The target was the ribosomal silencing factor RsfS from Pyramidobacter.

Target sequence: MNENTHKIQEELVSALLDKRALDVLSMDVGAVTPLADGFIVASGNSDVHMSALVNAVTDCLDRLRADYRVEGAMSSQWTLIDAGDLVIHIFSVKAREFYKVERLWGDVPVQRYESRD

Starting nanobody, numbered sequentially along its chain: QVQLVETGGGLVQPGGSLRLSCTASGYSISNYVMNWVRQAPGKGLEWLSGINEAGDSTLYVDSVKGRFTISRDNAKNTLYLQMNSLQPDDTAVYFCARDEVSRLGSLMDYWGQGTQVTVSS

All structures and binding outcomes described here came from computation, not from experiment.

## Step 1: L59K

In the starting design, the first reference, CDR2 residue Leu59 rested against target Lys94, Ala95 and Phe98. With L59K, the nanobody was predicted to bind worse. No reliable pose emerged, but a positive charge probably suited neither the nearby lysine nor the nonpolar surface beside it. The mutation was dropped.

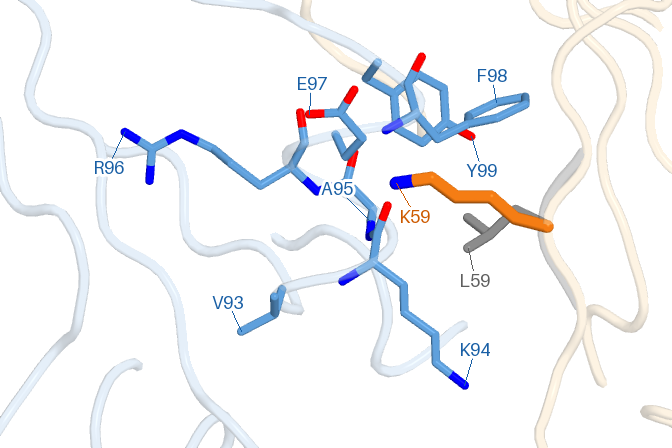
L59K laid onto the earlier pose near target Lys94, Ala95 and Phe98, with the old side chain gray, the new one orange and target residues blue. Dashes in these pictures mark polar contacts in a single prediction; the description keeps to bonds found in a majority of the models.

## Step 2: D99E

D99E lengthened CDR3 residue Asp99, which only grazed target Tyr99. The variant was predicted to bind far better and became the reference. Glu99 hydrogen-bonded to that tyrosine and packed against it, while framework Val37 gained contact with target Met74. The extra methylene likely brought the carboxylate within reach of the tyrosine hydroxyl.

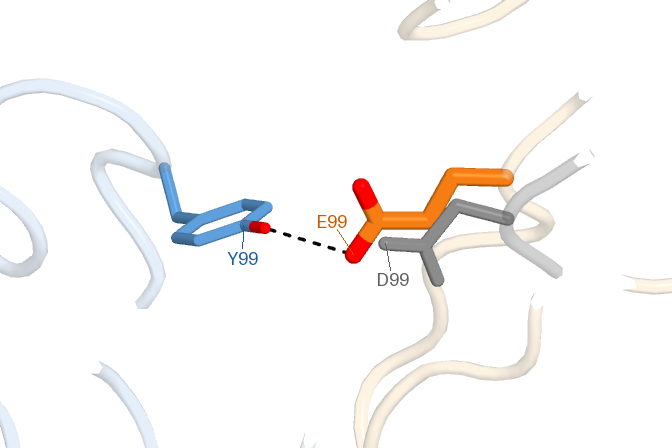
D99E beside target Tyr99.

## Step 3: S57L and L59F

S57L and L59F enlarged two CDR2 side chains. Ser57 had touched target Phe98, and Leu59 target Lys94, Ala95 and Phe98. The pair was predicted to bind better, and both mutations entered the reference.

Both positions kept their partners, with Leu57 adding target Glu97 and Phe59 adding target Gln77. Binder Thr58 formed a backbone hydrogen bond to target Lys94, which no longer lay near the like charge of binder Lys65. In CDR3, Arg103 gained packing with target Phe39 and a backbone hydrogen bond to target His89. Fuller nonpolar cover of target Phe98 plausibly helped, although this step did not separate the two mutations.

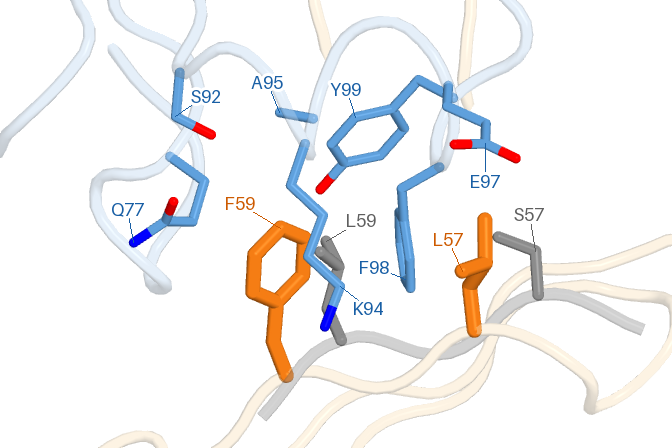
S57L and L59F with target Gln77, Lys94, Ala95, Glu97 and Phe98.

## Step 4: L57S

L57S restored serine where binder Leu57 lay against target Glu97 and Phe98. Predicted binding was far worse, so leucine stayed. Ser57 scarcely reached the phenylalanine. Binder Thr58 lost its hydrogen bond, and CDR3 lost packing with target Phe39 and Leu104, although framework Leu45 met target Met74. This single mutation isolated the value of Leu57, whose nonpolar bulk probably helped seat the loop.

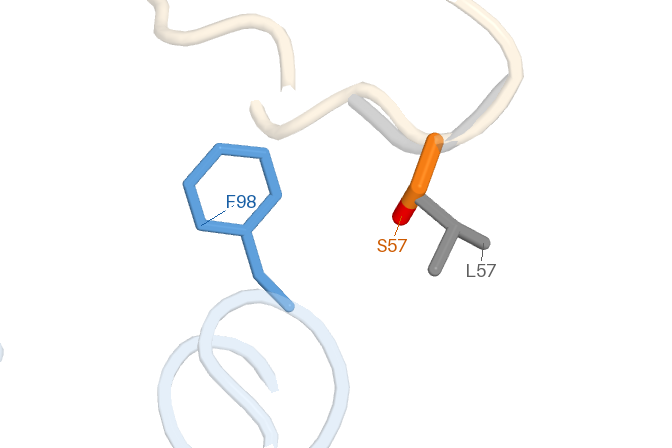
L57S near target Phe98, with the old binder laid onto the new pose.

## Step 5: F59Y

F59Y added a hydroxyl to binder Phe59, which sat among target Gln77, Lys94, Ala95 and Phe98. This variant was predicted to bind far worse and was discarded. It could not be placed with confidence. The ring tip may have had neither room nor a hydrogen-bond partner for a polar group.

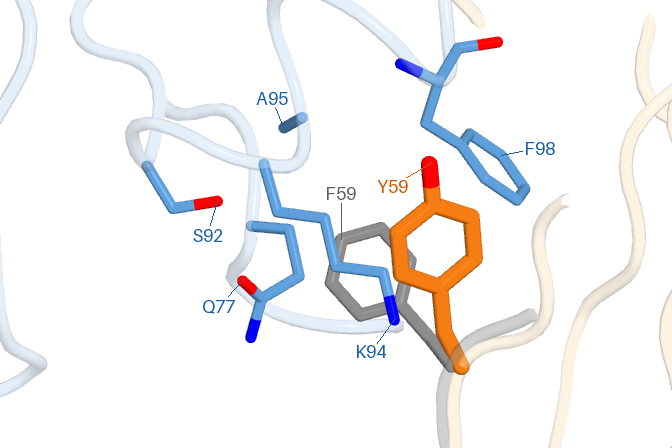
F59Y laid onto the earlier pose among target Gln77, Lys94, Ala95 and Phe98.

## Step 6: L57S and F59Y

L57S and F59Y together replaced two binder residues that covered target Phe98 and its neighbors. The reference held, as the double mutant was predicted to bind far worse. Its pose was uncertain. Each mutation had been unfavorable alone, and neither appeared to compensate for the other.

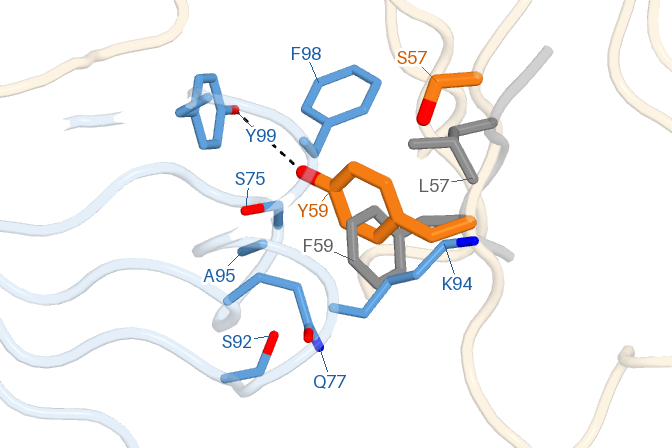
L57S and F59Y with target Gln77, Lys94, Ala95 and Phe98.

## Step 7: L57R and T58S

L57R replaced the binder leucine on target Glu97 and Phe98, while T58S trimmed the threonine whose backbone bonded to target Lys94. The result was predicted to bind far worse and was set aside without a dependable pose. Arginine could in principle pair with the glutamate, but losing leucine's compact packing may have mattered more. The share of T58S was unresolved.

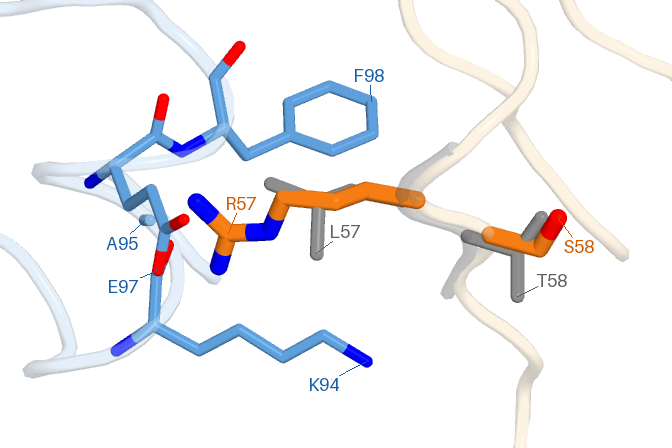
L57R and T58S laid onto the earlier pose near target Lys94, Glu97 and Phe98.

## Step 8: E53F and L57Y

E53F and L57Y put two aromatic rings into CDR2. Glu53 had lightly brushed the target's Phe98, Lys100 and Arg103, and Leu57 had contacted target Glu97 and Phe98. Predicted to bind far worse, the variant was not kept. Its contacts could not be assigned reliably. Crowding by the rings and loss of an acid near basic target residues were both possible causes.

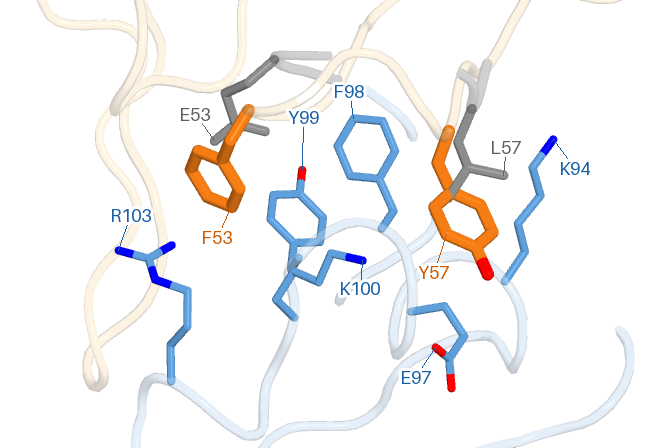
E53F and L57Y with target Glu97, Phe98, Lys100 and Arg103.

## Step 9: V33L and L57T

V33L enlarged the CDR1 valine that leaned on target Phe98 and Tyr99, and L57T shortened the binder leucine against target Glu97 and Phe98. With both, the nanobody was predicted to bind far worse, and neither was retained. No trustworthy pose resulted. Threonine may have covered too little surface, as serine had, while Leu33 may have been too large.

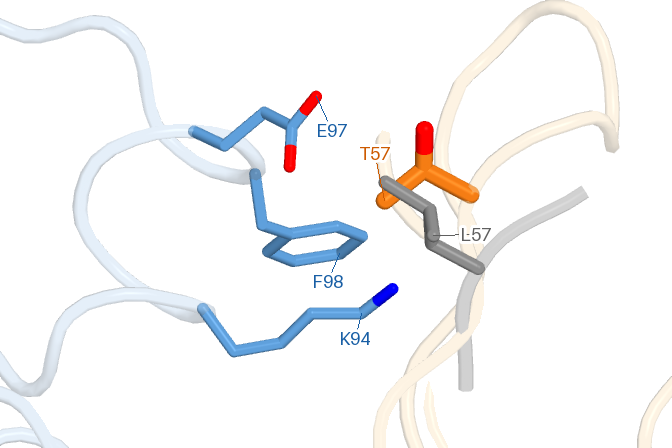
L57T near target Lys94, Glu97 and Phe98.

## Step 10: S106F

CDR3 residue Ser106, which contacted target Trp78, was enlarged by S106F. The mutant was predicted to bind far worse, and serine remained. The complex was poorly defined, but a rigid ring probably did not fit the space that serine had occupied beside the tryptophan.

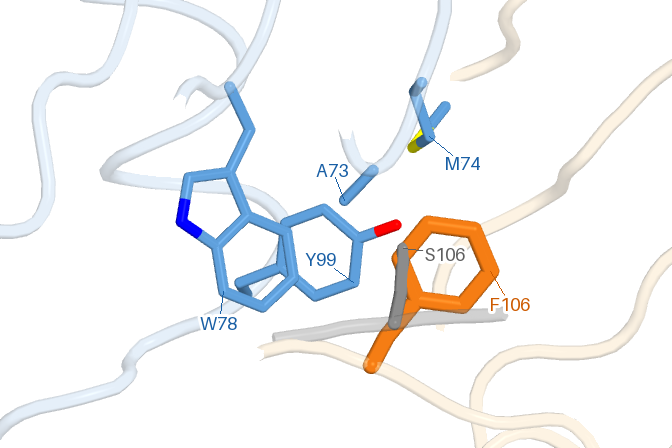
S106F with target Ala73, Met74, Trp78 and Tyr99.

## Step 11: N52H

N52H altered CDR2 residue Asn52, another partner of target Phe98. This nanobody was predicted to bind far worse, leaving the reference unchanged. No convincing pose was available to explain the result. Histidine's ring might have been too bulky where the smaller amide had fitted.

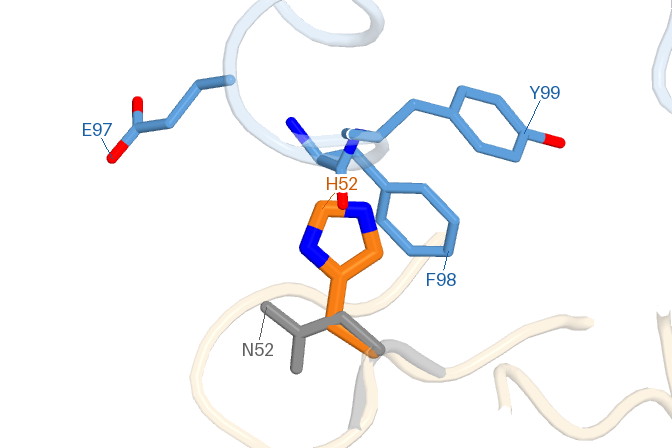
N52H laid onto the earlier pose beside target Glu97, Phe98 and Tyr99.

## Step 12: T58V and F59I

T58V and F59I changed adjacent binder residues. Thr58 had made a backbone hydrogen bond to target Lys94, and Phe59 had met target Gln77, Lys94, Ala95 and Phe98. The combination was predicted to bind far worse and was rejected.

Val58 lost the hydrogen bond, and Ile59 no longer reached target Ala95. CDR3 lost packing with target Phe39 and, through Val101, with target Trp78 and Leu104. New framework contacts with target Met74 and Gln77 and a backbone bond from binder Arg103 to target Trp105 did not compensate. Together the mutations appeared to shift the seating of the whole nanobody.

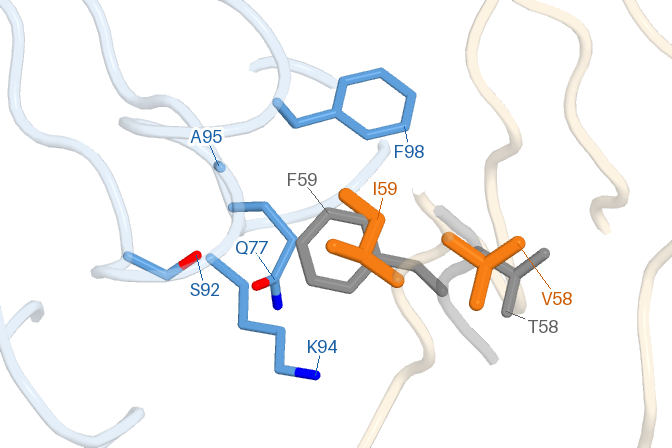
T58V and F59I with target Gln77, Lys94, Ala95 and Phe98.

## Step 13: A54D and L104F

A54D placed an acid at CDR2 residue Ala54, which had no steady target contact. L104F enlarged CDR3 residue Leu104, which lay on target Leu35 and Phe39. This variant was predicted to bind better and took over as the reference.

Asp54 formed a salt bridge with target Lys100, while Phe104 kept the leucine's two partners. The new charge pair, a broader ring against the hydrophobic patch, or both could have accounted for the gain.

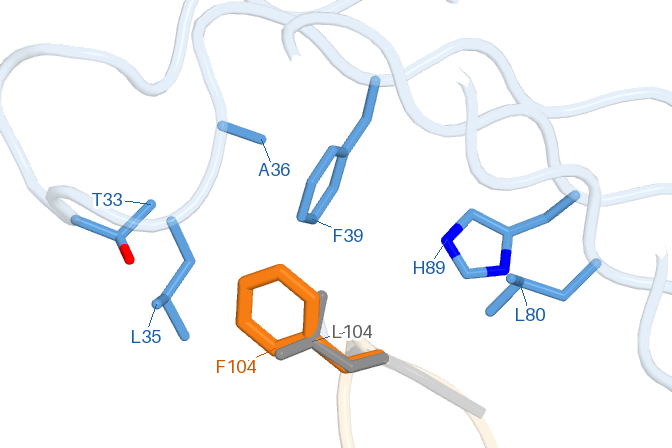
L104F with target Leu35, Ala36, Phe39 and His89.

## Step 14: V33P and F59Y

V33P replaced the binder valine on target Phe98 and Tyr99, and F59Y modified the ring amid target Gln77, Lys94, Ala95 and Phe98. Both were dropped because the variant was predicted to bind far worse. Its placement was unreliable. Proline could have distorted CDR1, but Tyr59 alone had already been strongly unfavorable.

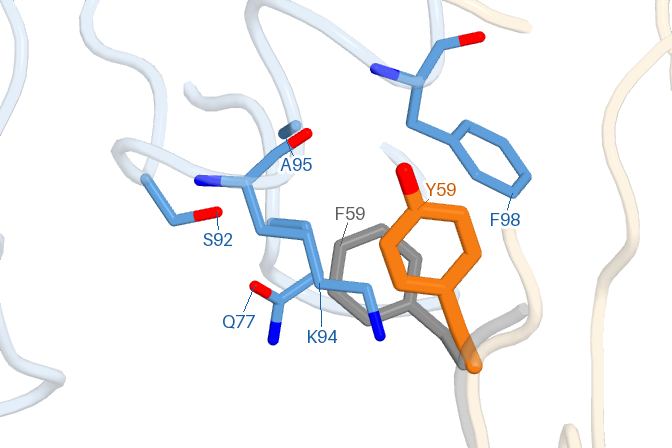
F59Y laid onto the earlier pose near target Gln77, Lys94, Ala95 and Phe98.

## Step 15: F59Y and E99D

F59Y, at the binder ring beside target Lys94 and Phe98, was paired with E99D, which shortened the glutamate bonded to target Tyr99. The pair was predicted to bind far worse and was not carried forward. No pose was secure, but the outcome agreed with the single mutations that had favored phenylalanine and glutamate at these positions.

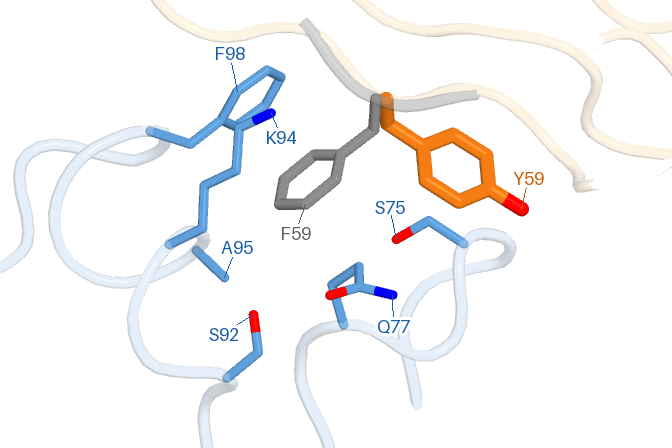
F59Y laid onto the earlier pose with target Ser75, Gln77, Lys94 and Phe98.

## Step 16: R103G and S106L

R103G removed a CDR3 side chain that lay against target Phe39 and Trp105 and formed a salt bridge with target Asp107. S106L enlarged the binder serine beside target Trp78. Compared with the reference, which was retained, the variant was predicted to bind far worse.

Gly103 kept only the backbone hydrogen bond to target His89. Leu106 added target Tyr99, and binder Phe59 and Phe104 gained contacts, but binder Val33 and Trp47 lost some packing and the Asp54 salt bridge broke. Loss of the arginine plausibly outweighed the new packing, though bulk at position 106 could also have contributed.

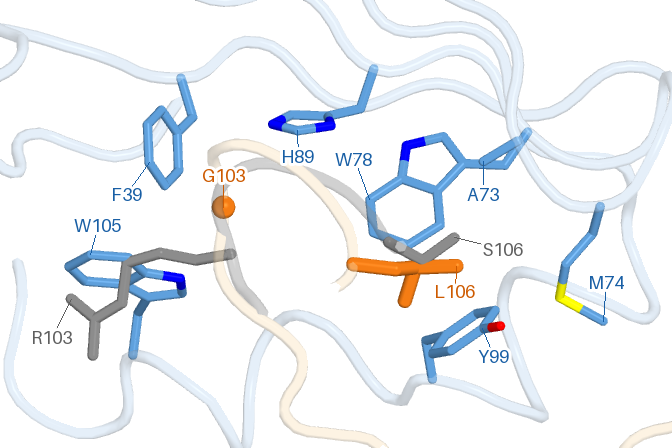
R103G and S106L with target Phe39, Trp78, His89, Tyr99 and Trp105.

## Step 17: E53W and S102L

E53W and S102L enlarged two loosely engaged binder residues. Glu53 had skimmed target Phe98 and Lys100, and Ser102 target Trp78 and Leu104. The double mutant was predicted to bind far worse and was discarded.

Trp53 packed against target Tyr99 and Lys100, whereas Leu102 remained marginal. Binder Arg103 lost its contact with target Phe39 and its backbone bond to target His89, suggesting that the added bulk displaced CDR3.

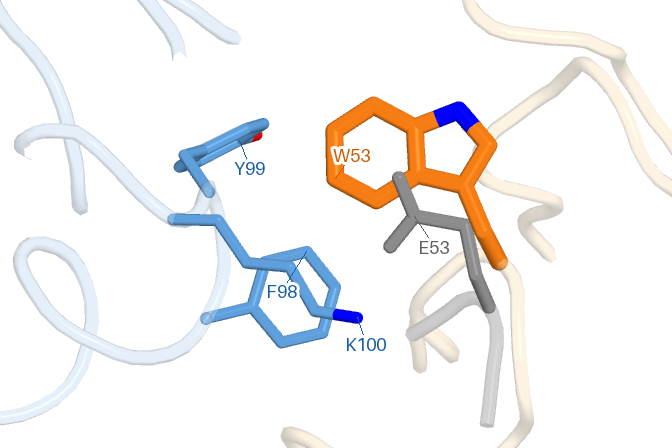
E53W beside target Phe98, Tyr99 and Lys100.

## The final design and what the predictions favored

The best design was the reference from step 13, carrying A54D, S57L, L59F, D99E and L104F. It had a confidently modelled interface and was predicted to bind far better than the start.

Final sequence: QVQLVETGGGLVQPGGSLRLSCTASGYSISNYVMNWVRQAPGKGLEWLSGINEDGDLTFYVDSVKGRFTISRDNAKNTLYLQMNSLQPDDTAVYFCAREEVSRFGSLMDYWGQGTQVTVSS

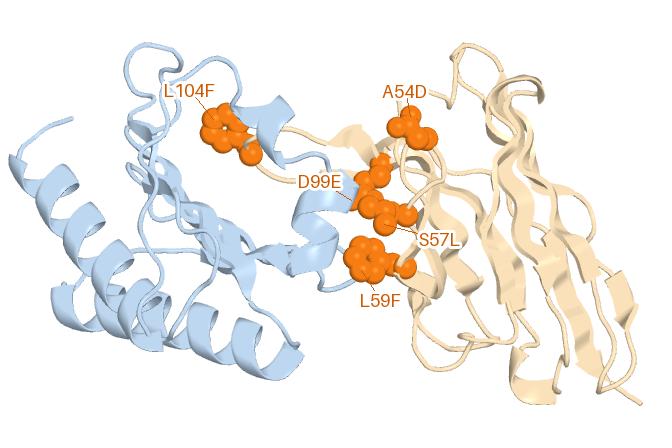
The final complex, with the target pale blue, the binder pale orange and side chains that differ from the start as orange spheres.

The predictions favored a close, mostly nonpolar fit around target Phe98, supplied by binder Val33, Asn52, Leu57 and Phe59, with the Thr58 backbone bonded to target Lys94. Single mutations supported asparagine over histidine at binder position 52, leucine over serine at 57 and phenylalanine over tyrosine at 59. At 99, they supported an acid long enough to reach target Tyr99.

Evidence elsewhere came from paired mutations and was less specific. It favored binder Asp54 opposite target Lys100, Phe104 on target Leu35 and Phe39, and Arg103 for its aromatic contacts and salt bridge to target Asp107. Binder Val37, Trp47 and Met108 surrounded target Met74, and binder Val101 lay on target Trp78, Tyr99 and Leu104, but these four were never varied.

The predictions disfavored a positive charge or hydroxyl at binder position 59 and a large ring at 106. Every combination that enlarged 53, 102 or 106 also fared poorly. Added packing did not improve predicted binding when established hydrogen bonds or salt bridges were lost with it.